# Mutating a minibinder against MepM/NlpD

Our target is the murein DD-endopeptidase MepM/murein hydrolase activator NlpD from Streptosporangiaceae, or possibly one domain of it.

Target sequence: MIRASLALLLALAPSPEAVTWQWPLTDHGVVRRFLPPPAPWLSGHRGVDLRASPGTAVHAAGPGTIGYADQLAGRGVVTVHHPNGLRTTYLPVLPSVRRGQHVTTGTPLGTLQSLNPPHCPQHCLHWGLLRERRYLDPLLLTGAGLVRLLPHWP

Starting binder: QPEEYEMTEEDEELGFEALFKIAKLSPEKREKFRKAFPKLDEVIRDEFWHFPKDEQIEIMKEILKKN

Predicted structure:
Amino acid sequence: MIRASLALLLALAPSPEAVTWQWPLTDHGVVRRFLPPPAPWLSGHRGVDLRASPGTAVHAAGPGTIGYADQLAGRGVVTVHHPNGLRTTYLPVLPSVRRGQHVTTGTPLGTLQSLNPPHCPQHCLHWGLLRERRYLDPLLLTGAGLVRLLPHWP
Amino acid sequence: QPEEYEMTEEDEELGFEALFKIAKLSPEKREKFRKAFPKLDEVIRDEFWHFPKDEQIEIMKEILKKN
């Protein structure tokens, strides 16, 4: 029997960290898209804003460990550290989890916090994705990011 | 348009200088914040620049108060 090529053997190897990704909200309405700023002090958006009302349950987009679950100047922030150097961020969230807690996809992280003034003109969840200190479009996780090359963009 | 964004040390320093001017920080507090910022939780360091300037000032003041 001819031994499978090295490339075929790699193709048969299981993915070590296959992760099922989900939206952090049941409503997938995107109200502000990812738009990396040209400079750190200029306008831009390092994540996406999803339509949500205060008190809406916010869920982990994938499995991992809570890296942060506290307030920054009255604004609740939750992070989840995932396999493969990925991290997701959820704000503003009144946390129901603690740093070091293990979570799975869909685990409740807390509820959308009511801020005054709100983070966006209508209330929203800011959802961020990082890999090794690089900001990425979190819609890549759910397959929505790359399909937005169509003409309805400005 | 890039699908990703990395903040360099130069970008960060320019951002601090703009923020310090807006907040009218003393040279002593500027130095204190520059020393404290790299020691912060990685989430705080990564998400700091996402906040509006007024919120950045509030967070900066909280960091200075703790340190």

Every structure and every statement about binding here comes from prediction, not measurement.

## H50L+F51M+E58D

We begin with H50L+F51M+E58D, and predicted affinity rises. In the binder's third helix, His50 hydrogen-bonds to target His126; Leu50 does so through its backbone and packs against target Thr89, Gly128 and Tyr135. Loop residue 51 trades target Leu72, Arg75 and Leu91 for Val77, while binder Asp58 preserves a salt bridge to Arg75. Burying leucine may help, but this mutant cannot apportion the credit. It becomes our baseline, the design to beat.

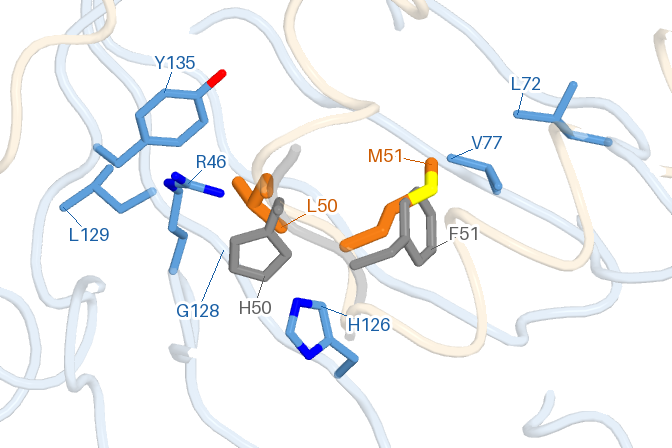
H50L+F51M near target Val77, His126 and Tyr135, with the old binder laid onto the new pose, old side chains gray, new ones orange and target residues blue. Dashes in these pictures mark polar contacts in a single prediction; the text goes by what most predictions agree on, which may be fewer bonds.

## D41N+M51F

With D41N+M51F, predicted binding is essentially unchanged. Binder loop residue 41 gives up its salt bridge to target Arg99, and Phe51 returns to target Leu72, Arg75 and Leu91. Either hydrophobic side chain seems acceptable at 51, unless the mutations offset each other. We keep the baseline.

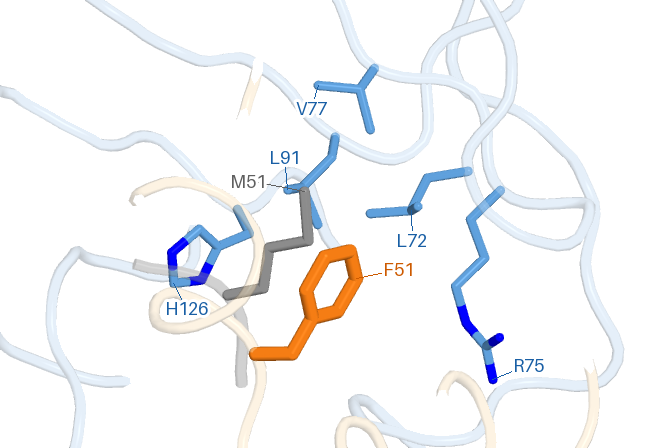
M51F among target Leu72, Arg75, Val77 and Leu91.

## E6K

The charge reversal E6K is predicted to be harmless. In the binder's strand, Glu6 forms a salt bridge with target Arg134; lysine still lies against that arginine, now with a like charge. Apparently this ion pair contributes little, though with nothing gained, Glu6 stays.

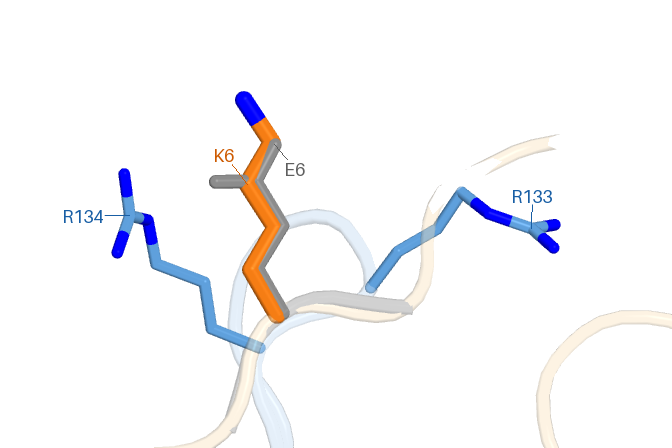
E6K beside target Arg133 and Arg134.

## D46N+E62D

Next comes D46N+E62D, which ranks about level with the baseline and is set aside. Binder Asp46, in the third helix, pairs with target Arg87 and Arg133, whereas neutral asparagine only grazes the surface. In the fourth helix, residue 62 still rests on target Ala73. Again, salt bridges look dispensable.

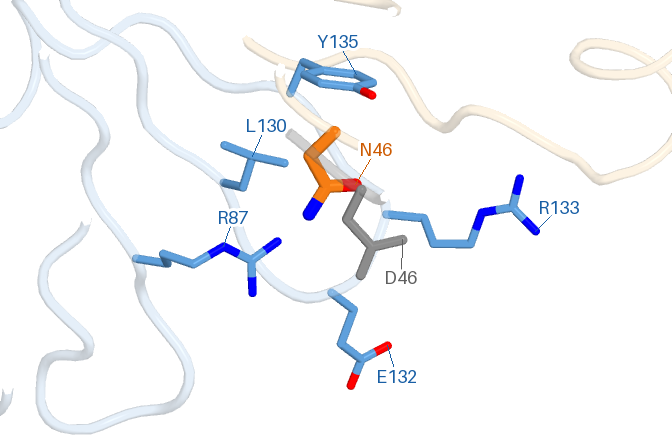
D46N with target Arg87, Leu130, Arg133 and Tyr135.

## E55Q

Computed binding holds steady with E55Q. Glu55, in the binder's fourth helix, touches target Leu91 and His119 and forms a salt bridge with Arg75. Glutamine retains only the packing against Arg75, so the charge seems optional. The baseline stands.

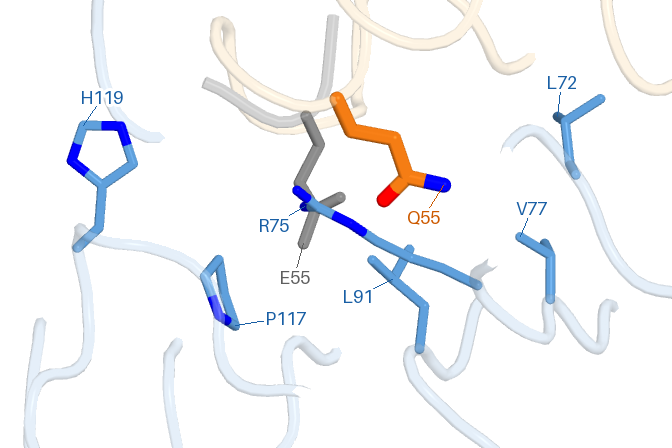
E55Q near target Arg75, Leu91 and His119.

## D41W

D41W leaves predicted affinity about where it was. The binder's salt bridge to target Arg99 disappears, and the bulky tryptophan finds no lasting partner. Together with the earlier asparagine, this suggests a permissive loop position. We stay with Asp41.

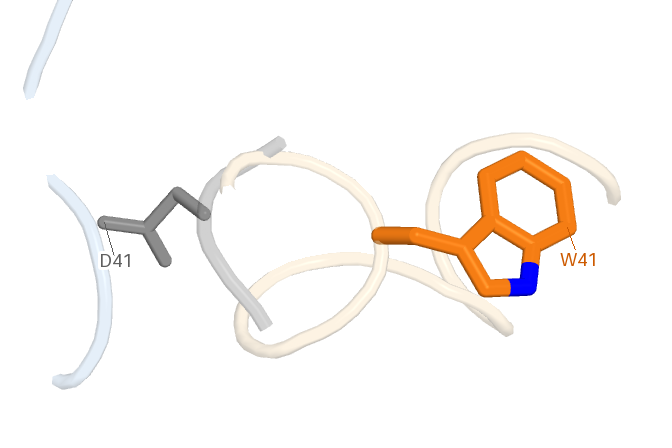
D41W, with the old binder laid onto the new pose and no target residue near enough to draw.

## E3Y

Now take E3Y, near the binder's N-terminus: predicted binding is improved. Like glutamate, tyrosine makes a backbone hydrogen bond with target Asp137 and leans on Leu140. An aromatic ring plausibly suits that leucine better than a charged side chain does, although the partners are the same and do not settle the question. Tyr3 joins the baseline.

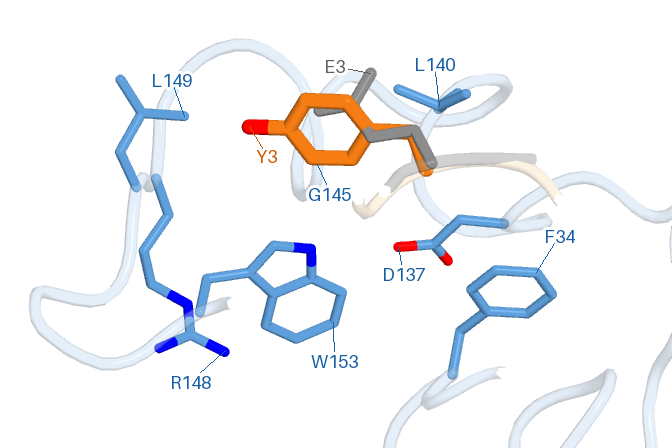
E3Y among target Phe34, Asp137, Leu140 and Leu149.

## V43E

With V43E, predicted affinity falls, so valine remains in the baseline. This third-helix residue sits against target Gly67 and His81, and glutamate adds a hydrogen bond to His81 and a salt bridge to target Arg99. Meanwhile, binder Glu47 loses target Arg87 and Leu130, and binder Met51 leaves target Val77. Those losses may outweigh the new polar bonds.

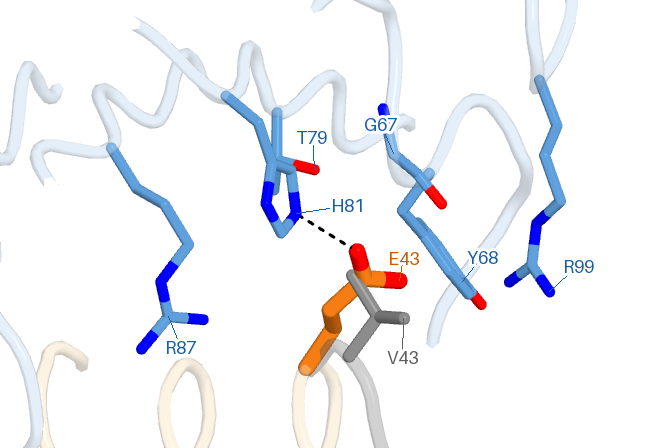
V43E near target Gly67, His81 and Arg99.

## L40E+W49G+P52E

The mutant L40E+W49G+P52E ranks lower and is dropped. Binder residue 40 loses its faint contact with target Leu72. Glycine at 49 keeps the backbone hydrogen bond to target Arg46 but has no ring to lay against Tyr135. Loop residue 52 exchanges packing on target His119 and His126 for a salt bridge to Arg32. From this mutant alone, we cannot assign the blame.

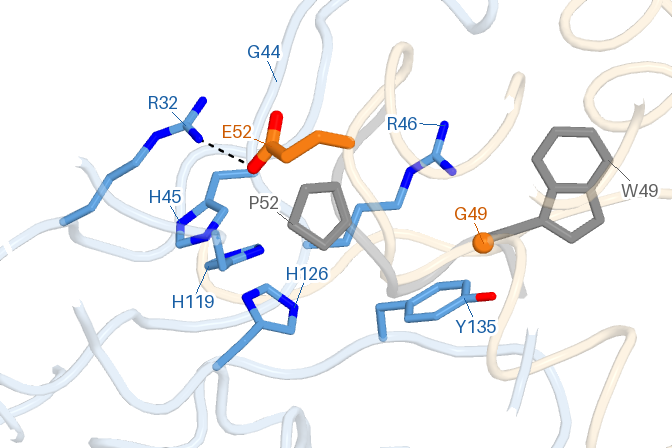
W49G+P52E with target Arg32, Arg46, His119 and Tyr135.

## Y5E+L50V

Computed binding goes down with Y5E+L50V. In the binder's strand, Tyr5 packs against target Pro36, Arg46 and Tyr135 and pairs with the Tyr135 backbone; glutamate merely brushes target Arg134, and the neighboring N-terminal contacts rearrange. The binder's shorter Val50 no longer reaches target Thr89 or Gly128. Either loss could be responsible, and neither mutation is kept.

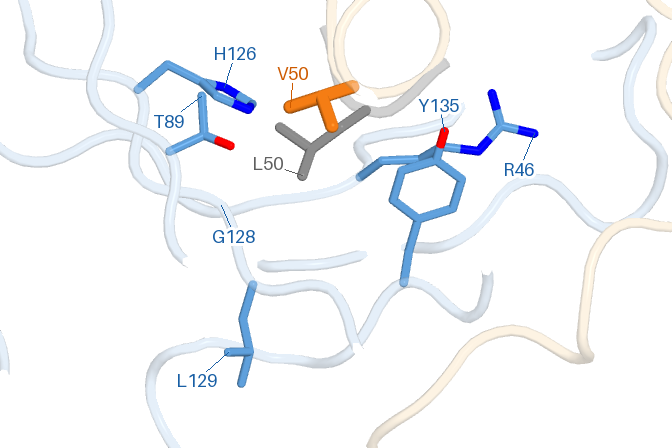
L50V near target Thr89, His126, Gly128 and Tyr135.

## W49G

On its own, W49G is predicted to be very harmful. The backbone hydrogen bond to target Arg46 survives, but the packing against target Tyr135 goes, and flexible glycine may also loosen the binder's third helix. Trp49 stays. Notice that the triple mutant suffers less, which suggests that L40E or P52E partly compensates there.

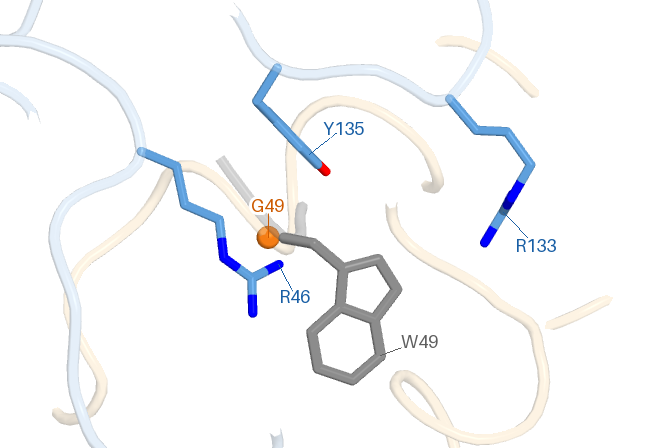
W49G beside target Arg46, Arg133 and Tyr135.

## V43E+P52E

Put V43E+P52E together, and predicted affinity rises. Binder Glu43 keeps valine's contacts, adds target Tyr68, and hydrogen-bonds to Thr79 and His81. Binder Glu52 replaces proline's packing against target His119 and His126 with a salt bridge to Arg32. Since V43E alone ranks below this same baseline, P52E makes the difference, probably through that charge pairing, though it may depend on Glu43. Both mutations go forward.

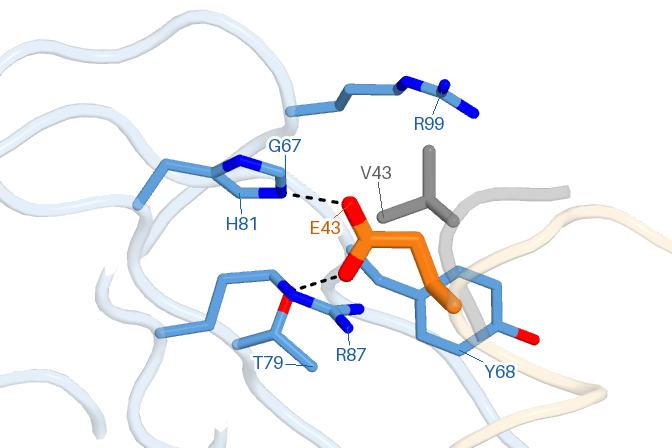
V43E among target Tyr68, Thr79 and His81.

## L50H

The reversion L50H sharply reduces predicted binding. Histidine still touches target Thr89, Gly128 and Tyr135, but it hydrogen-bonds to the Arg46 backbone where leucine packs against that residue, and the backbone bond to target His126 is gone. With such similar neighbors, the likely lesson is that this site prefers an aliphatic side chain to a polar ring. The baseline keeps Leu50.

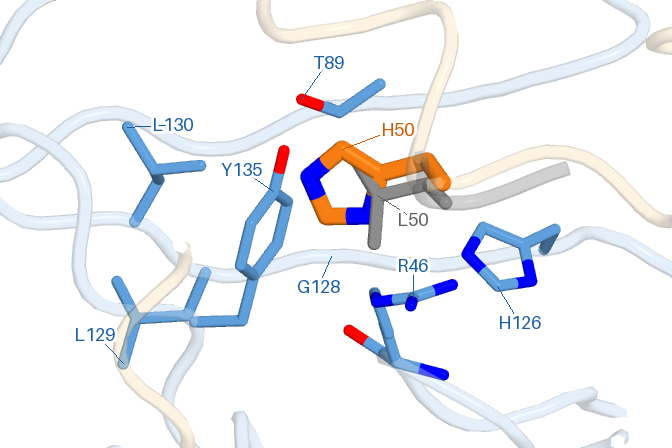
L50H with target Arg46, Thr89, Gly128 and Tyr135.

## E9D+I44V

For E9D+I44V, computed binding goes up, giving us a new baseline. In the binder's first helix, Glu9 has no stable partner, but Asp9 forms a salt bridge with target Arg133. In the third helix, Val44 covers target Tyr68 and Leu72 as isoleucine does. Binder Glu4 and Glu42 also gain salt bridges to target Arg134 and Arg87, respectively. Better charge matching is a reasonable explanation, but neither mutation is tested alone.

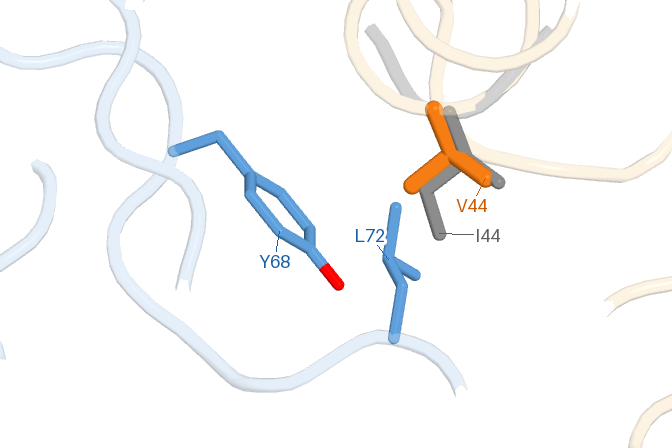
I44V beside target Tyr68 and Leu72.

## K53A+I59Y

Predicted binding is reduced by K53A+I59Y, both in the binder's fourth helix. Alanine gives up lysine's glancing contacts with target Pro40, Trp41 and Leu42, while tyrosine meets the same target Leu72 and Ala73 as isoleucine. The larger ring may fit less comfortably, but the contacts offer no clear cause. We discard both.

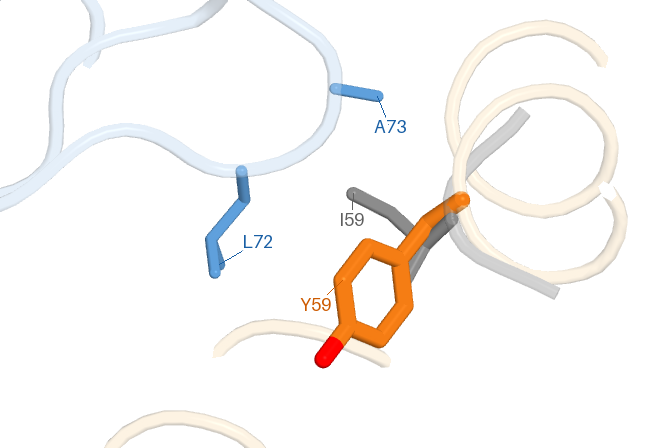
I59Y beside target Leu72 and Ala73.

## E12K

E12K, in the binder's first helix, is predicted to be harmful. Glu12 only skims target Arg133, and lysine makes no lasting contact; binder Met7 also loses its backbone hydrogen bond to that arginine. A positive charge may be unwelcome near Arg133 even without direct contact. Glu12 is retained.

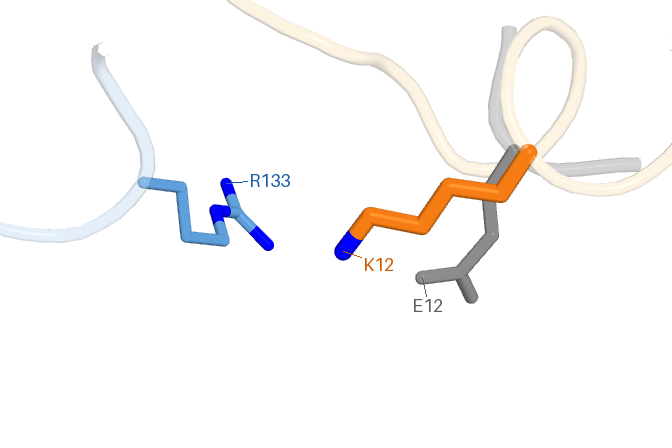
E12K near target Arg133.

## D46A+K53E

We see no appreciable change in predicted affinity with D46A+K53E. Binder Ala46 loses the salt bridge to target Arg87 and the packing against Leu130, but keeps its backbone hydrogen bond to Tyr135. Binder residue 53 goes from marginal contact to nothing steady. Neither side chain appears essential, and the baseline carries on as it is.

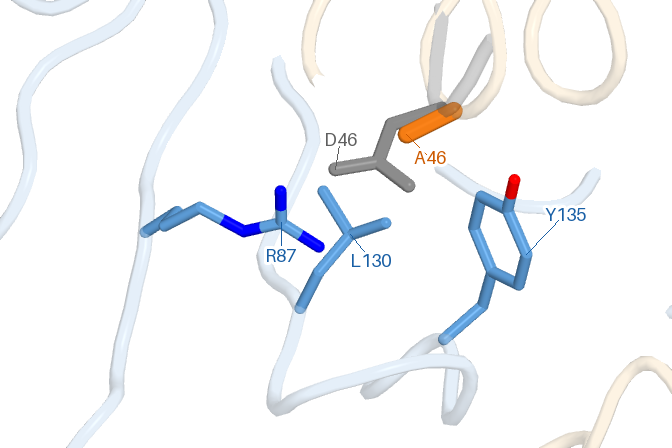
D46A with target Arg87, Leu130 and Tyr135.

## E47A

The E47A mutant ranks higher and becomes the baseline. In the binder's third helix, Glu47 hydrogen-bonds to target Thr89 while lying against nonpolar Leu72 and Val77. Alanine touches only Val77. Why might less contact help? Presumably, stripping water from a carboxylate here costs more than its hydrogen bond repays.

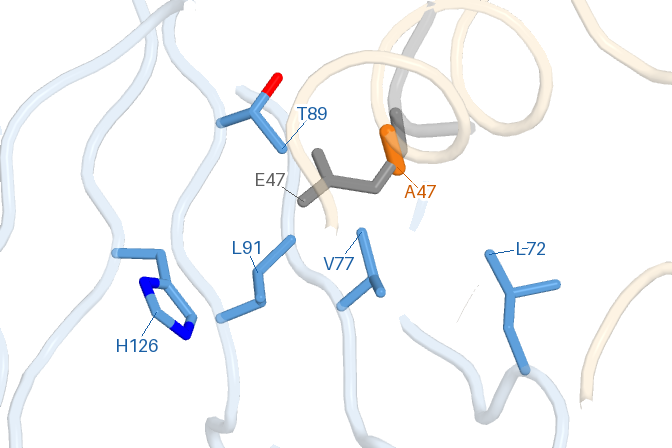
E47A among target Leu72, Val77 and Thr89.

## The resulting design

The best design carries E3Y+E9D+V43E+I44V+E47A+H50L+F51M+P52E+E58D. It ranks far higher than the start, and its interface is predicted with confidence.

Final binder: QPYEYEMTDEDEELGFEALFKIAKLSPEKREKFRKAFPKLDEEVRDAFWLMEKDEQIDIMKEILKKN

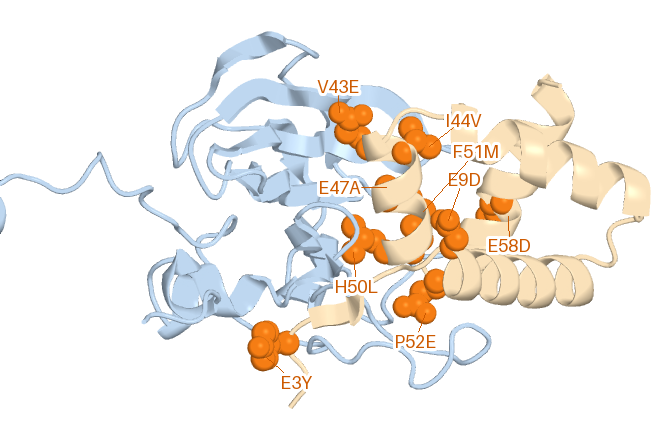
The whole final complex, with the target pale blue, the binder pale orange and side chains that differ from the start as orange spheres.

So what does this target want? The predictions most strongly favor binder Trp49 and Leu50, packed around target Arg46 and Tyr135. Nearby, they favor a small nonpolar residue at 47, facing target Val77. Hydrophobic side chains at 44, 51 and 59 cover the patch around target Leu72 and Leu91. At the binder's N-terminus, tyrosine at 3 is predicted to be helpful, and Tyr5 appears to anchor the strand, though it is never changed alone.

Around this core, the predictions favor acidic residues near particular target arginines: binder position 52 by Arg32, and 12 and possibly 9 by Arg133. Salt bridges from binder positions 6, 41, 46 and 55 seem expendable, and glutamate at 43 is favored only alongside Glu52.

Above all, the predictions advise against glycine at 49 and histidine at 50. They also disfavor lysine at 12 and the combinations Y5E+L50V and K53A+I59Y.